The target is a Type II toxin-antitoxin system RelE/ParE family toxin from Actinomycetes, possibly one domain of the full protein, and the binder is a nanobody.

Target sequence: MRYDTVFRPEARAEIRKLPRNVAVKVFRKLPELENDPWAFGTTALVGNPEVRRLRVLAYRVIYTVEQGRMIIWAVHVGHRSDVYD

Starting nanobody, numbered sequentially along the chain shown: QVQLQESGGGLVQAGGSLRLSCAASERLSFPLSMGWFRQGPGKEREFAAAIILIIDLTYYADSVKGRFTISRDNDKNTVYLQMNSLKPDDTAVYYCAANSVINVALIRDEKQYNYWGQGTQVTVSS

Here is the predicted structure of the unmutated complex.
Amino acid sequence: MRYDTVFRPEARAEIRKLPRNVAVKVFRKLPELENDPWAFGTTALVGNPEVRRLRVLAYRVIYTVEQGRMIIWAVHVGHRSDVYD
Amino acid sequence: QVQLQESGGGLVQAGGSLRLSCAASERLSFPLSMGWFRQGPGKEREFAAAIILIIDLTYYADSVKGRFTISRDNDKNTVYLQMNSLKPDDTAVYYCAANSVINVALIRDEKQYNYWGQGTQVTVSS
Repeated sequence: MRYDTVFRPEARAEIRKLPRNVAVKVFRKLPELENDPWAFGTTALVGNPEVRRLRVLAYRVIYTVEQGRMIIWAVHVGHRSDVYD
Repeated sequence: QVQLQESGGGLVQAGGSLRLSCAASERLSFPLSMGWFRQGPGKEREFAAAIILIIDLTYYADSVKGRFTISRDNDKNTVYLQMNSLKPDDTAVYYCAANSVINVALIRDEKQYNYWGQGTQVTVSS
């Protein structure tokens, strides 16, 4: 099953502000997630397993999956204490 | 429903240039992908170029890389295809296509695009 990608307005604005190389890496990761949003290297939030995270360099992509879509909610800098590397 | 209107086609000599435009008549949901496909005489429709509008990330068929450039107007739902160094093999009907969602893995696949223009003829004479 393949999933389409949807960006919330806030995430879209955050992506446009990323360093170009980071933004391109986010889009280069999307094909893997479009095939499997639970792919290796993604994590779920404790207490809310429907919210998932993907690490791209120092940034975290926050997303949910519903009705054949992967919904990107936010992209922001991660802290070391918040990261499962 | 989104309507796409192509313009800028015509007859040009080999080595010449043309600029195609595609205007969308309705706001599409973000993120938005738009692209160009072409169908030459007796051939299947094939991918030429696409753009992901959130960061202007572009994709090209190998046959047009370095000669064609896809771009867009920042304030409009309009994309352009600048075609340079045209060859007789570029002769085709060029179709604009769009989708209101993205599937990056399938950006080159015509089946990923839900909205299509009626096409504009480009003819490149020797």

Every structure and every binding outcome described here is computed, and only experiments could confirm them.

The first variant carries P31→Y + I54→Q + N103→V. In the starting design, P31 in CDR1 has no steady contact with the target. I54 in CDR2 packs against target residues F7, R12, I15 and F27, while the side chain of N103 in CDR3 hydrogen-bonds to the backbone of Y3 and packs against E34. The variant is predicted to bind worse, so the starting design remains the running best. The model gives no reliable placement for the new side chains, so their contacts can't be read. One plausible cost is the polar Q54 in a largely greasy pocket, but the three mutations are not separated.

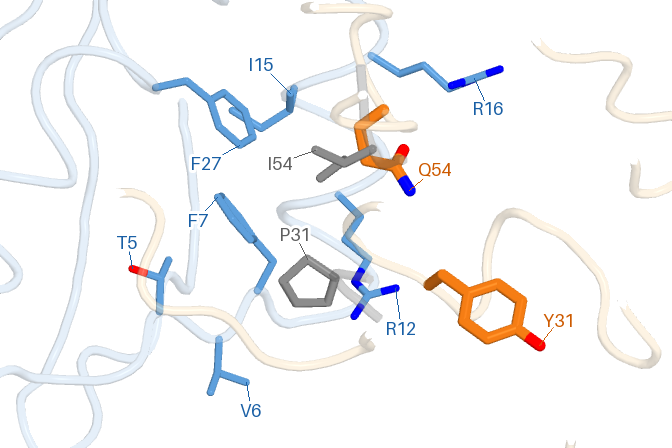
Close-up of I54→Q and P31→Y, with the old side chains in gray, the new ones in orange and target residues including F7, R12, I15 and F27 in blue. Here and below, any dashes link polar atoms that lie close in one sampled model; the text counts only contacts that most of the models share.

Next comes I102→L alone, in CDR3. I102 pairs with T5 of the target through a backbone-to-backbone hydrogen bond, and its side chain has no listed packing. This variant comes out ahead in the prediction and becomes the running best. L102 keeps the bond to T5 and now also packs against F7 and F27. The likely reason is that extra greasy contact, made without giving up the backbone pairing.

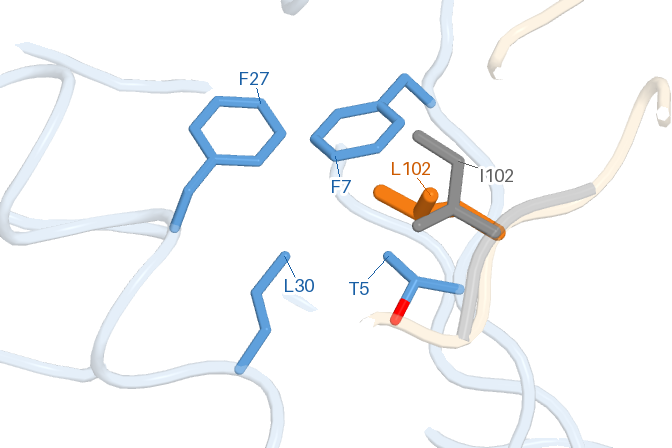
Close-up of I102→L beside target residues T5, F7, F27 and L30.

D56→G tests a CDR2 position where the aspartate only grazes R20 of the target. The modelled interface deteriorates, and D56 stays. G56 still just brushes R20, but there are changes elsewhere: I54 gains packing on R16 and loses F7, and N103 loses its bond to the backbone of Y3. Removing a negative charge near the positive R20 may contribute to the predicted loss.

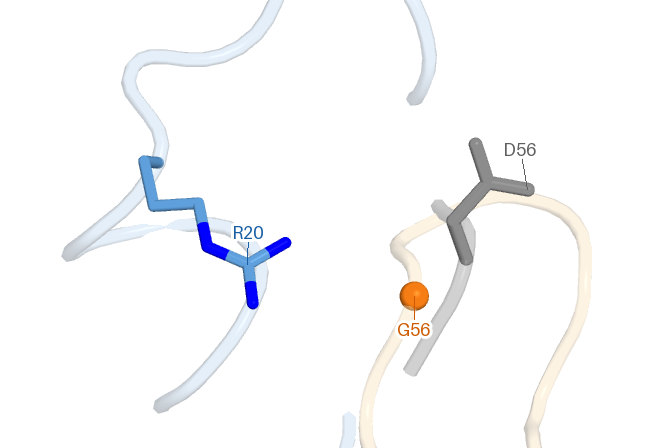
Close-up of D56→G, with target residue R20.

In I55→P, the mutation falls on a CDR2 residue whose backbone hydrogen-bonds to R20 and whose side chain packs against A23, V24 and F27. The prediction is far worse, and the running best is unchanged. Surprisingly, P55 is modelled with all the same contacts, so position 55 itself doesn't explain the result. Its neighbors do shift: I54 drops F7 and F27 while picking up R16, and V101 in CDR3 loses V6. Proline's rigidity may disturb the loop around it.

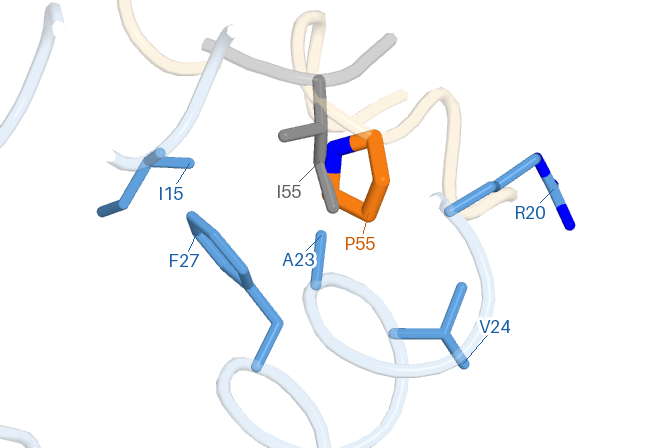
Close-up of I55→P among target residues I15, R20, A23, V24 and F27.

The following variant combines F30→M + I54→L + N103→D. F30, in CDR1, merely skims R12. I54 fills the pocket formed by F7, R12, I15 and F27. N103 now hydrogen-bonds to D4 as well as to the backbone of Y3, and packs against E34. Together the mutations are predicted to bind worse, and none is kept. M30 gains a backbone hydrogen bond to R12 and packs on it, L54 adds R16 to its contacts, and D103 forms a salt bridge with R2. However, D103 also sits close to the target's acidic D4 and E34, and that repulsion may outweigh the gains. L102 loses F7 too, and the individual effects can't be told apart.

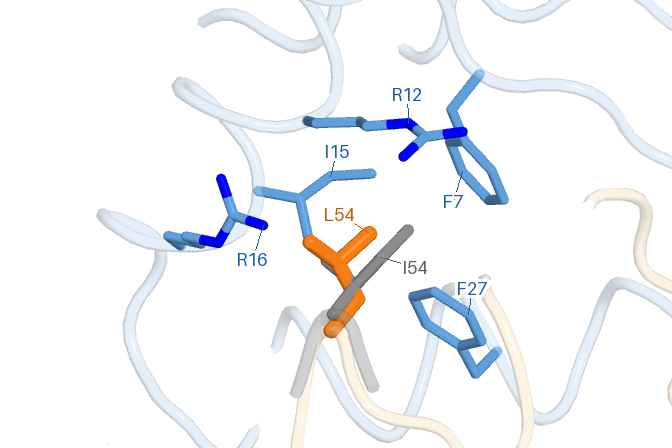
Close-up of I54→L, with target residues F7, R12, I15, R16 and F27.

I55→L + L57→V + N103→Q changes two CDR2 residues and one in CDR3. I55 has the R20 bond and the packing on A23, V24 and F27; L57 lightly touches R20 and F27; N103 bonds to D4 and the backbone of Y3 and packs on E34. This variant falls far behind in the prediction, leaving the running best in place. No dependable contacts emerge for the replacements. All three are fairly conservative swaps, which hints that the fit here is sensitive to shape, though not which swap matters most.

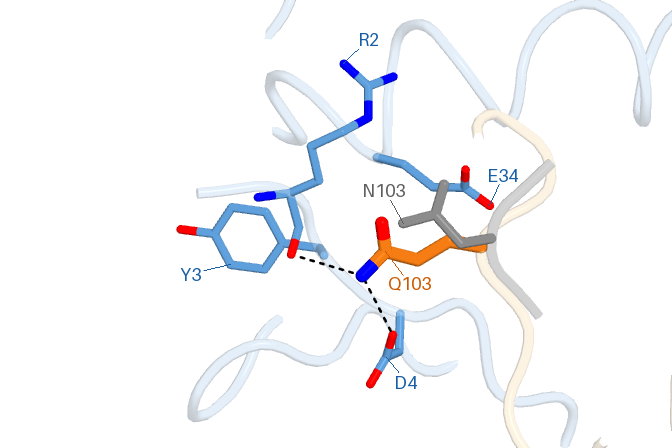
Close-up of N103→Q near target residues R2, Y3, D4 and E34.

Three neighboring CDR2 isoleucines change in I52→W + I54→K + I55→M. I52 packs on F27, I54 on F7, R12, I15 and F27, and I55 on A23, V24 and F27 with its backbone bonded to R20. There is a large predicted loss, and all three isoleucines are retained. The new side chains have no trustworthy modelled position. K54 would bring a positive charge toward R12, a likely source of repulsion, but the bulky W52 and the M55 change could also contribute.

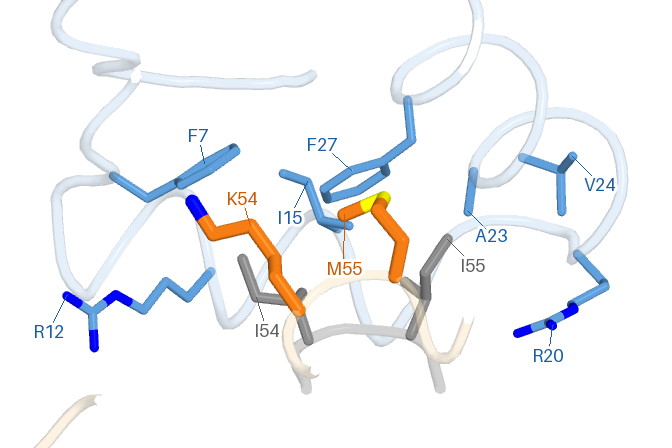
Close-up of I55→M and I54→K, with the variant laid onto the earlier design's pose, near target residues including F7, R12, I15, R20 and F27.

I54→T isolates the central CDR2 position, where isoleucine reaches F7, R12, I15 and F27. The variant is predicted to bind far worse and is not carried forward. T54 holds on to F27 only. L32 in CDR1 also loses F7, and V101 loses V6. Threonine is smaller and more polar than isoleucine, which probably leaves this greasy pocket underfilled.

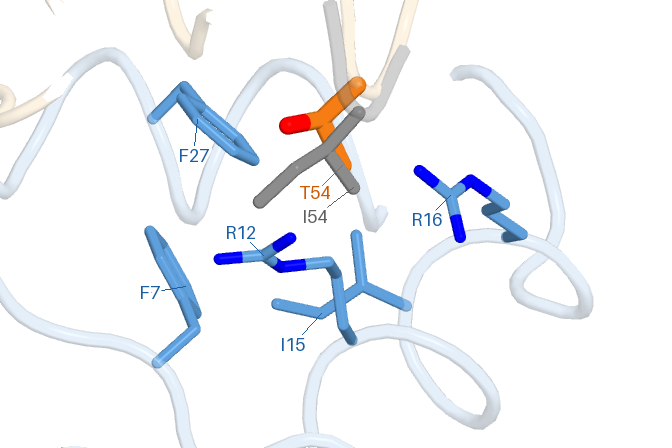
Close-up of I54→T in the pocket of target residues F7, R12, I15, R16 and F27.

With F30→L + I54→A + L102→Y, all three loops change at once. F30 barely meets R12, I54 occupies its four-residue pocket, and L102 pairs with the backbone of T5 while packing on F7 and F27. The modelled interface deteriorates badly, and the running best stands. The new contacts are too uncertain to interpret. Alanine is much smaller than isoleucine, so a partly empty pocket is one likely contributor; the roles of L30 and Y102 remain open.

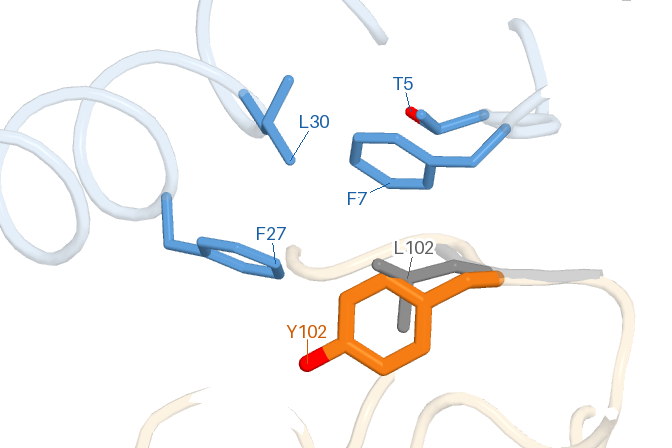
Close-up of L102→Y beside target residues T5, F7, F27 and L30.

L32→Y + N103→H + A105→Y introduces three aromatic rings. L32 packs against F7 and R12. N103 bonds to D4 and to the backbone of Y3 and packs on E34, while A105 packs on P31 and its backbone hydrogen-bonds to E34. The outcome is far worse in the prediction, with nothing adopted. The model doesn't settle on where the rings go. Their added bulk may be hard to accommodate, but the result doesn't say at which position.

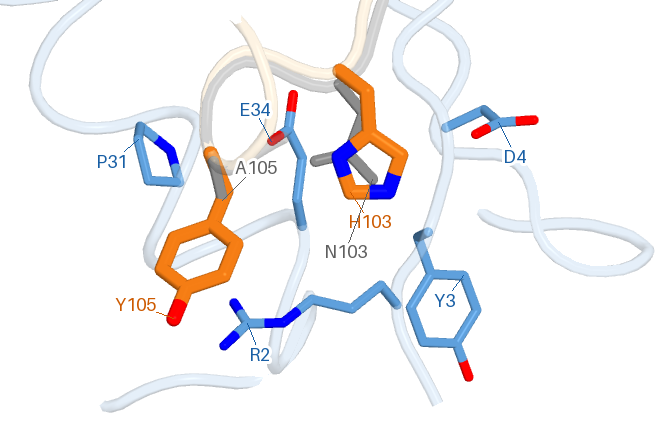
Close-up of N103→H and A105→Y, with target residues R2, Y3, D4, P31 and E34.

L32→W tests a large ring at the CDR1 position alone, replacing a leucine that packs on F7 and R12. It too is predicted to bind far worse, and L32 remains. W32 finds no steady contact, the nanobody's modelled pose shifts, and I54 loses F7, I15 and F27. Tryptophan is probably too large for this spot, pushing the neighboring contacts out of register.

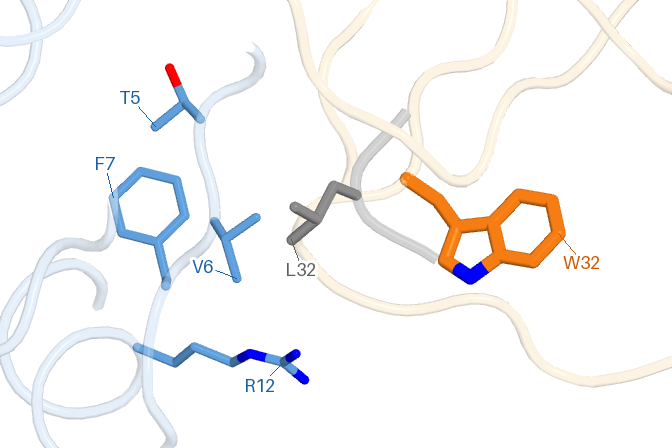
Close-up of L32→W near target residues T5, V6, F7 and R12.

F30→N + S100→D + Q112→S touches the edges of the interface. F30 scarcely contacts R12, S100 in CDR3 has no steady contact, and Q112, also in CDR3, just grazes D4. The modelled interface improves, and this variant is the new running best. N30 now packs on R12, D100 lightly touches V6, and S112 contacts nothing steadily. The polar N30 may suit the charged R12 better than phenylalanine did, but the gain belongs to the trio and can't be assigned to one member.

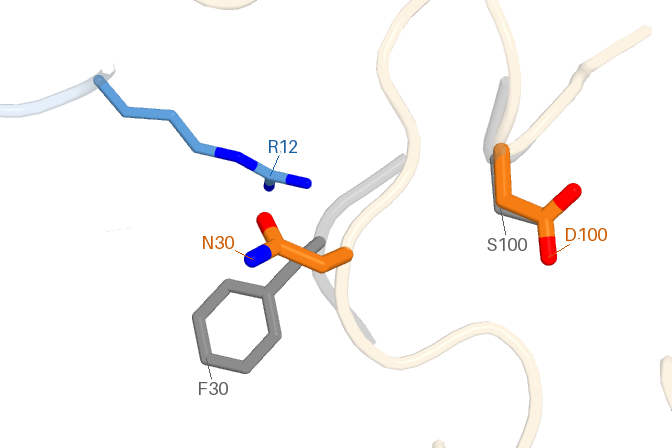
Close-up of F30→N and S100→D, with target residue R12.

I55→L is now tried by itself, replacing the isoleucine that packs on A23, V24 and F27 and bonds to R20 through its backbone. The predicted loss is large, so I55 is kept. L55 preserves the R20 bond and the packing on A23 and F27, but exchanges V24 for I15, while L102 loses F7. Leucine is just as greasy as isoleucine, so the difference probably lies in side-chain shape.

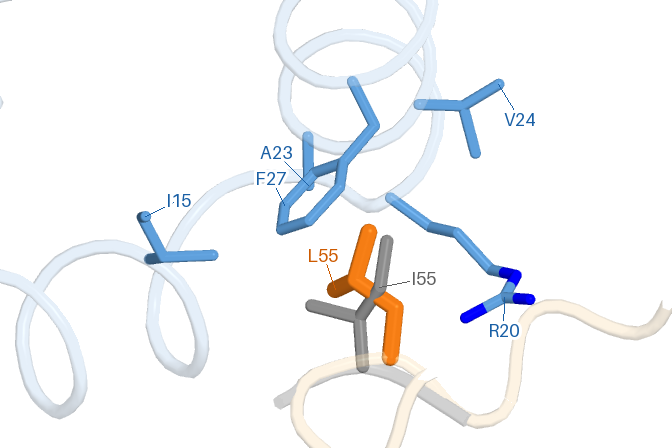
Close-up of I55→L among target residues I15, R20, A23, V24 and F27.

N30→D + L102→E + A105→L follows. N30 packs on R12; L102 pairs with T5 and packs on F7 and F27; A105 packs on P31 and has a backbone bond to E34. The variant lands far behind the running best, which is retained. D30 does gain a salt bridge with R16, and L105 keeps both of A105's contacts. E102 keeps the T5 pairing and F7 but loses F27. A charged side chain between two phenylalanines is a likely handicap, though the mutations are not tested singly.

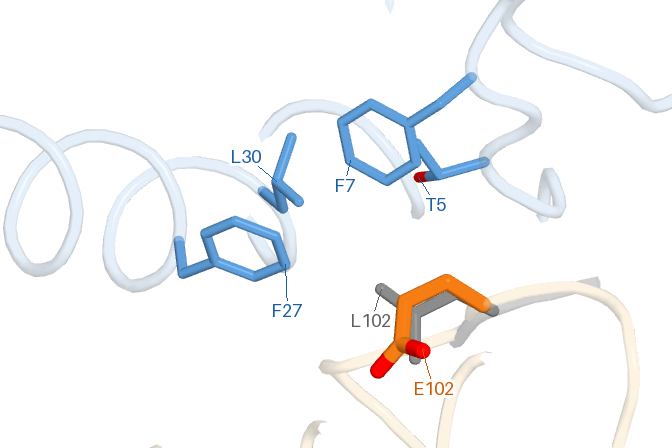
Close-up of L102→E beside target residues T5, F7, F27 and L30.

A105→G trims the small CDR3 side chain that rests on P31, at a position whose backbone also bonds to E34. The prediction is essentially level, and the running best keeps its alanine. G105 retains the backbone bond to E34 but loses the packing on P31. That small contact therefore seems to contribute little here.

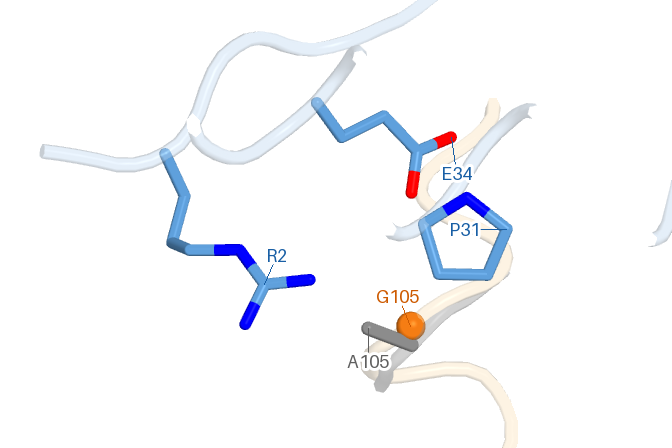
Close-up of A105→G, with target residues R2, P31 and E34.

N30→D + I52→L + L102→F revisits three contact positions: N30 on R12, I52 on F27, and L102 on F7 and F27 with its T5 pairing. The variant is predicted to bind far worse, and the running best survives. D30 forms salt bridges with both R12 and R16 plus a backbone hydrogen bond to R12, and L52 still packs on F27. F102 keeps T5 and F7 but not F27, and N103 loses its bond to D4. The larger, flat ring may fit less well than leucine, yet the contacts don't fully explain so large a drop.

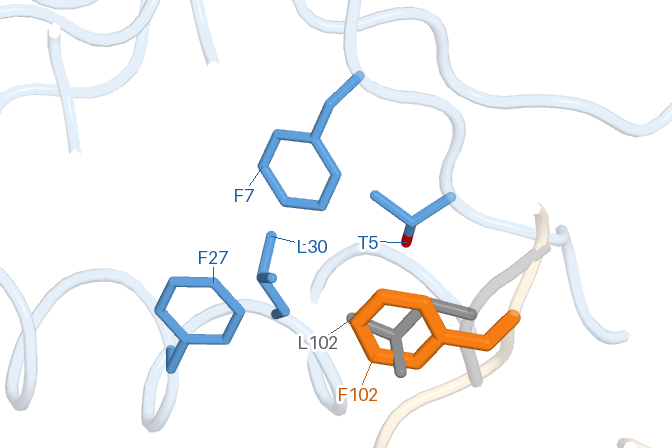
Close-up of L102→F near target residues T5, F7, F27 and L30.

I54→V makes a minimal change to the side chain that packs on F7, R12, I15 and F27. Even so, it comes out behind in the prediction, and isoleucine stays. V54 keeps R12, I15 and F27 but no longer reaches F7, which L102 also loses. Valine is slightly smaller, which probably accounts for the missing contact.

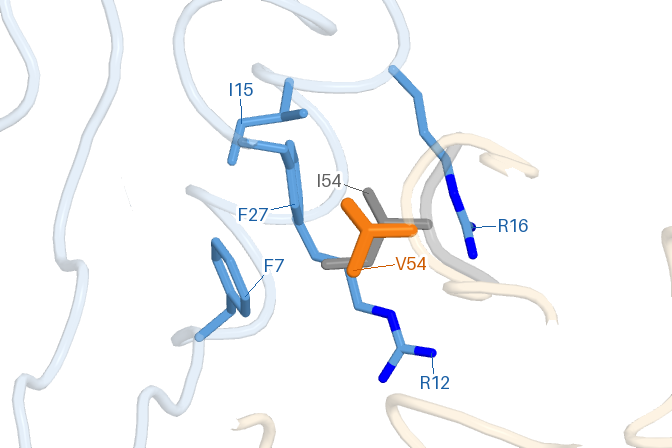
Close-up of I54→V in the pocket of target residues F7, R12, I15, R16 and F27.

L106→M concerns a CDR3 leucine that barely reaches R2. The two versions are predicted to bind about equally well, so L106 is left alone. M106 does pack on R2, but this extra contact at the edge appears to add little.

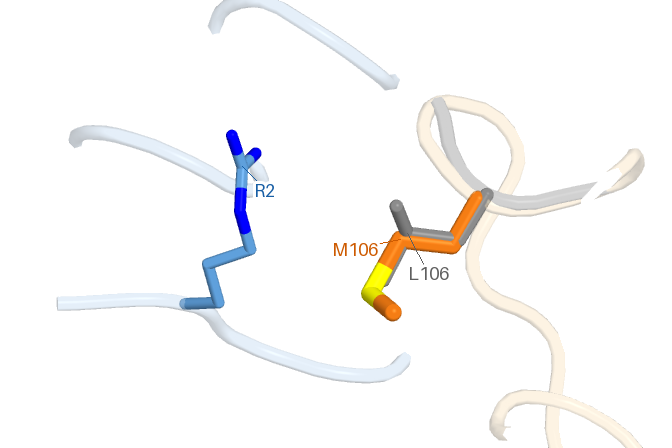
Close-up of L106→M, with target residue R2.

L32→E + N103→T + N114→D starts from a leucine packed on F7 and R12, an asparagine that hydrogen-bonds to D4 and packs on E34, and a second asparagine, N114 in CDR3, without steady contact. This variant is predicted to bind better and replaces the running best. E32 forms a salt bridge with R12, T103 keeps the hydrogen bond to D4 without the E34 packing, and D114 still touches nothing steadily. D56 gains a backbone bond to R20, although I55 loses V24, V101 loses V6 and L102 loses F27. Opposite charges at E32 and R12 offer a plausible reason for the gain, but the three mutations are not separated.

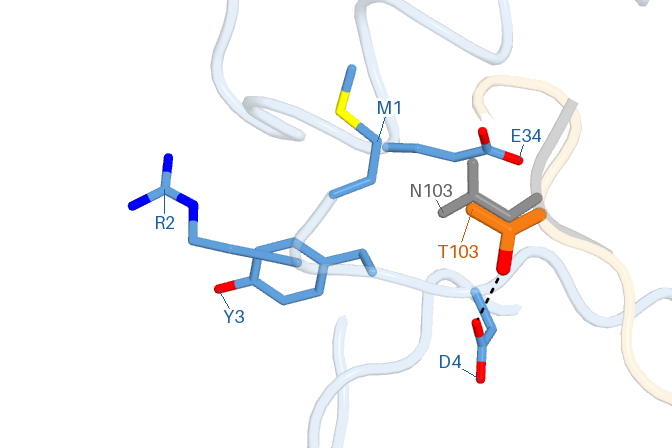
Close-up of N103→T, with target residues M1, R2, Y3, D4 and E34.

This last variant is the overall best, and it is predicted to bind far better than the starting design. It carries I102→L, F30→N, S100→D, Q112→S, L32→E, N103→T and N114→D.

Final nanobody: QVQLQESGGGLVQAGGSLRLSCAASERLSNPESMGWFRQGPGKEREFAAAIILIIDLTYYADSVKGRFTISRDNDKNTVYLQMNSLKPDDTAVYYCAANDVLTVALIRDEKSYDYWGQGTQVTVSS

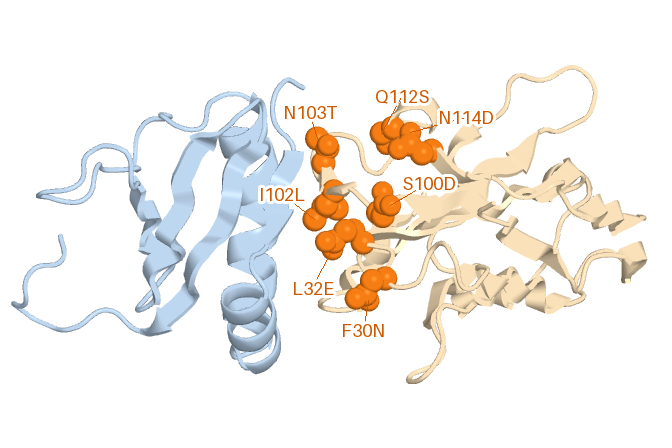
The whole final complex, with the target in pale blue, the nanobody in pale orange and the side chains that differ from the start as orange spheres.

What the predictions favor is a greasy CDR2 core set among the target's arginines. Position 54 wants isoleucine: valine and threonine each lose ground alone, and no variant with leucine, alanine, glutamine or lysine there comes out ahead. Position 55 also favors isoleucine, since leucine and proline are both far worse alone. I52 and L57 pack near F27 in the final model; their replacements appear only in losing combinations, so keeping them is the cautious choice. D56 is worth keeping near R20.

In CDR3, leucine at 102 is the clearest single improvement. It should remain medium-sized and greasy, as tyrosine, glutamate and phenylalanine all occur in far worse groups. Position 105 tolerates alanine or glycine, while the larger leucine and tyrosine appear only in failed combinations. V101 and V104, never varied, pack on D4 and on L30 and P31 respectively, with V104's backbone also bonded to E34. Near D4 and E34, threonine at 103 belongs to a winning group, while aspartate risks repulsion.

Around R12, the predictions favor glutamate at 32 and asparagine at 30, each with the caveat that it arrived alongside other mutations. Tryptophan at 32 is best avoided. Nor is negative charge a universal remedy near the arginines: aspartate at 30 forms salt bridges in two variants that are still far worse overall. The most useful habit is to protect the greasy core first, then adjust polar and charged side chains at its rim, testing them singly where possible.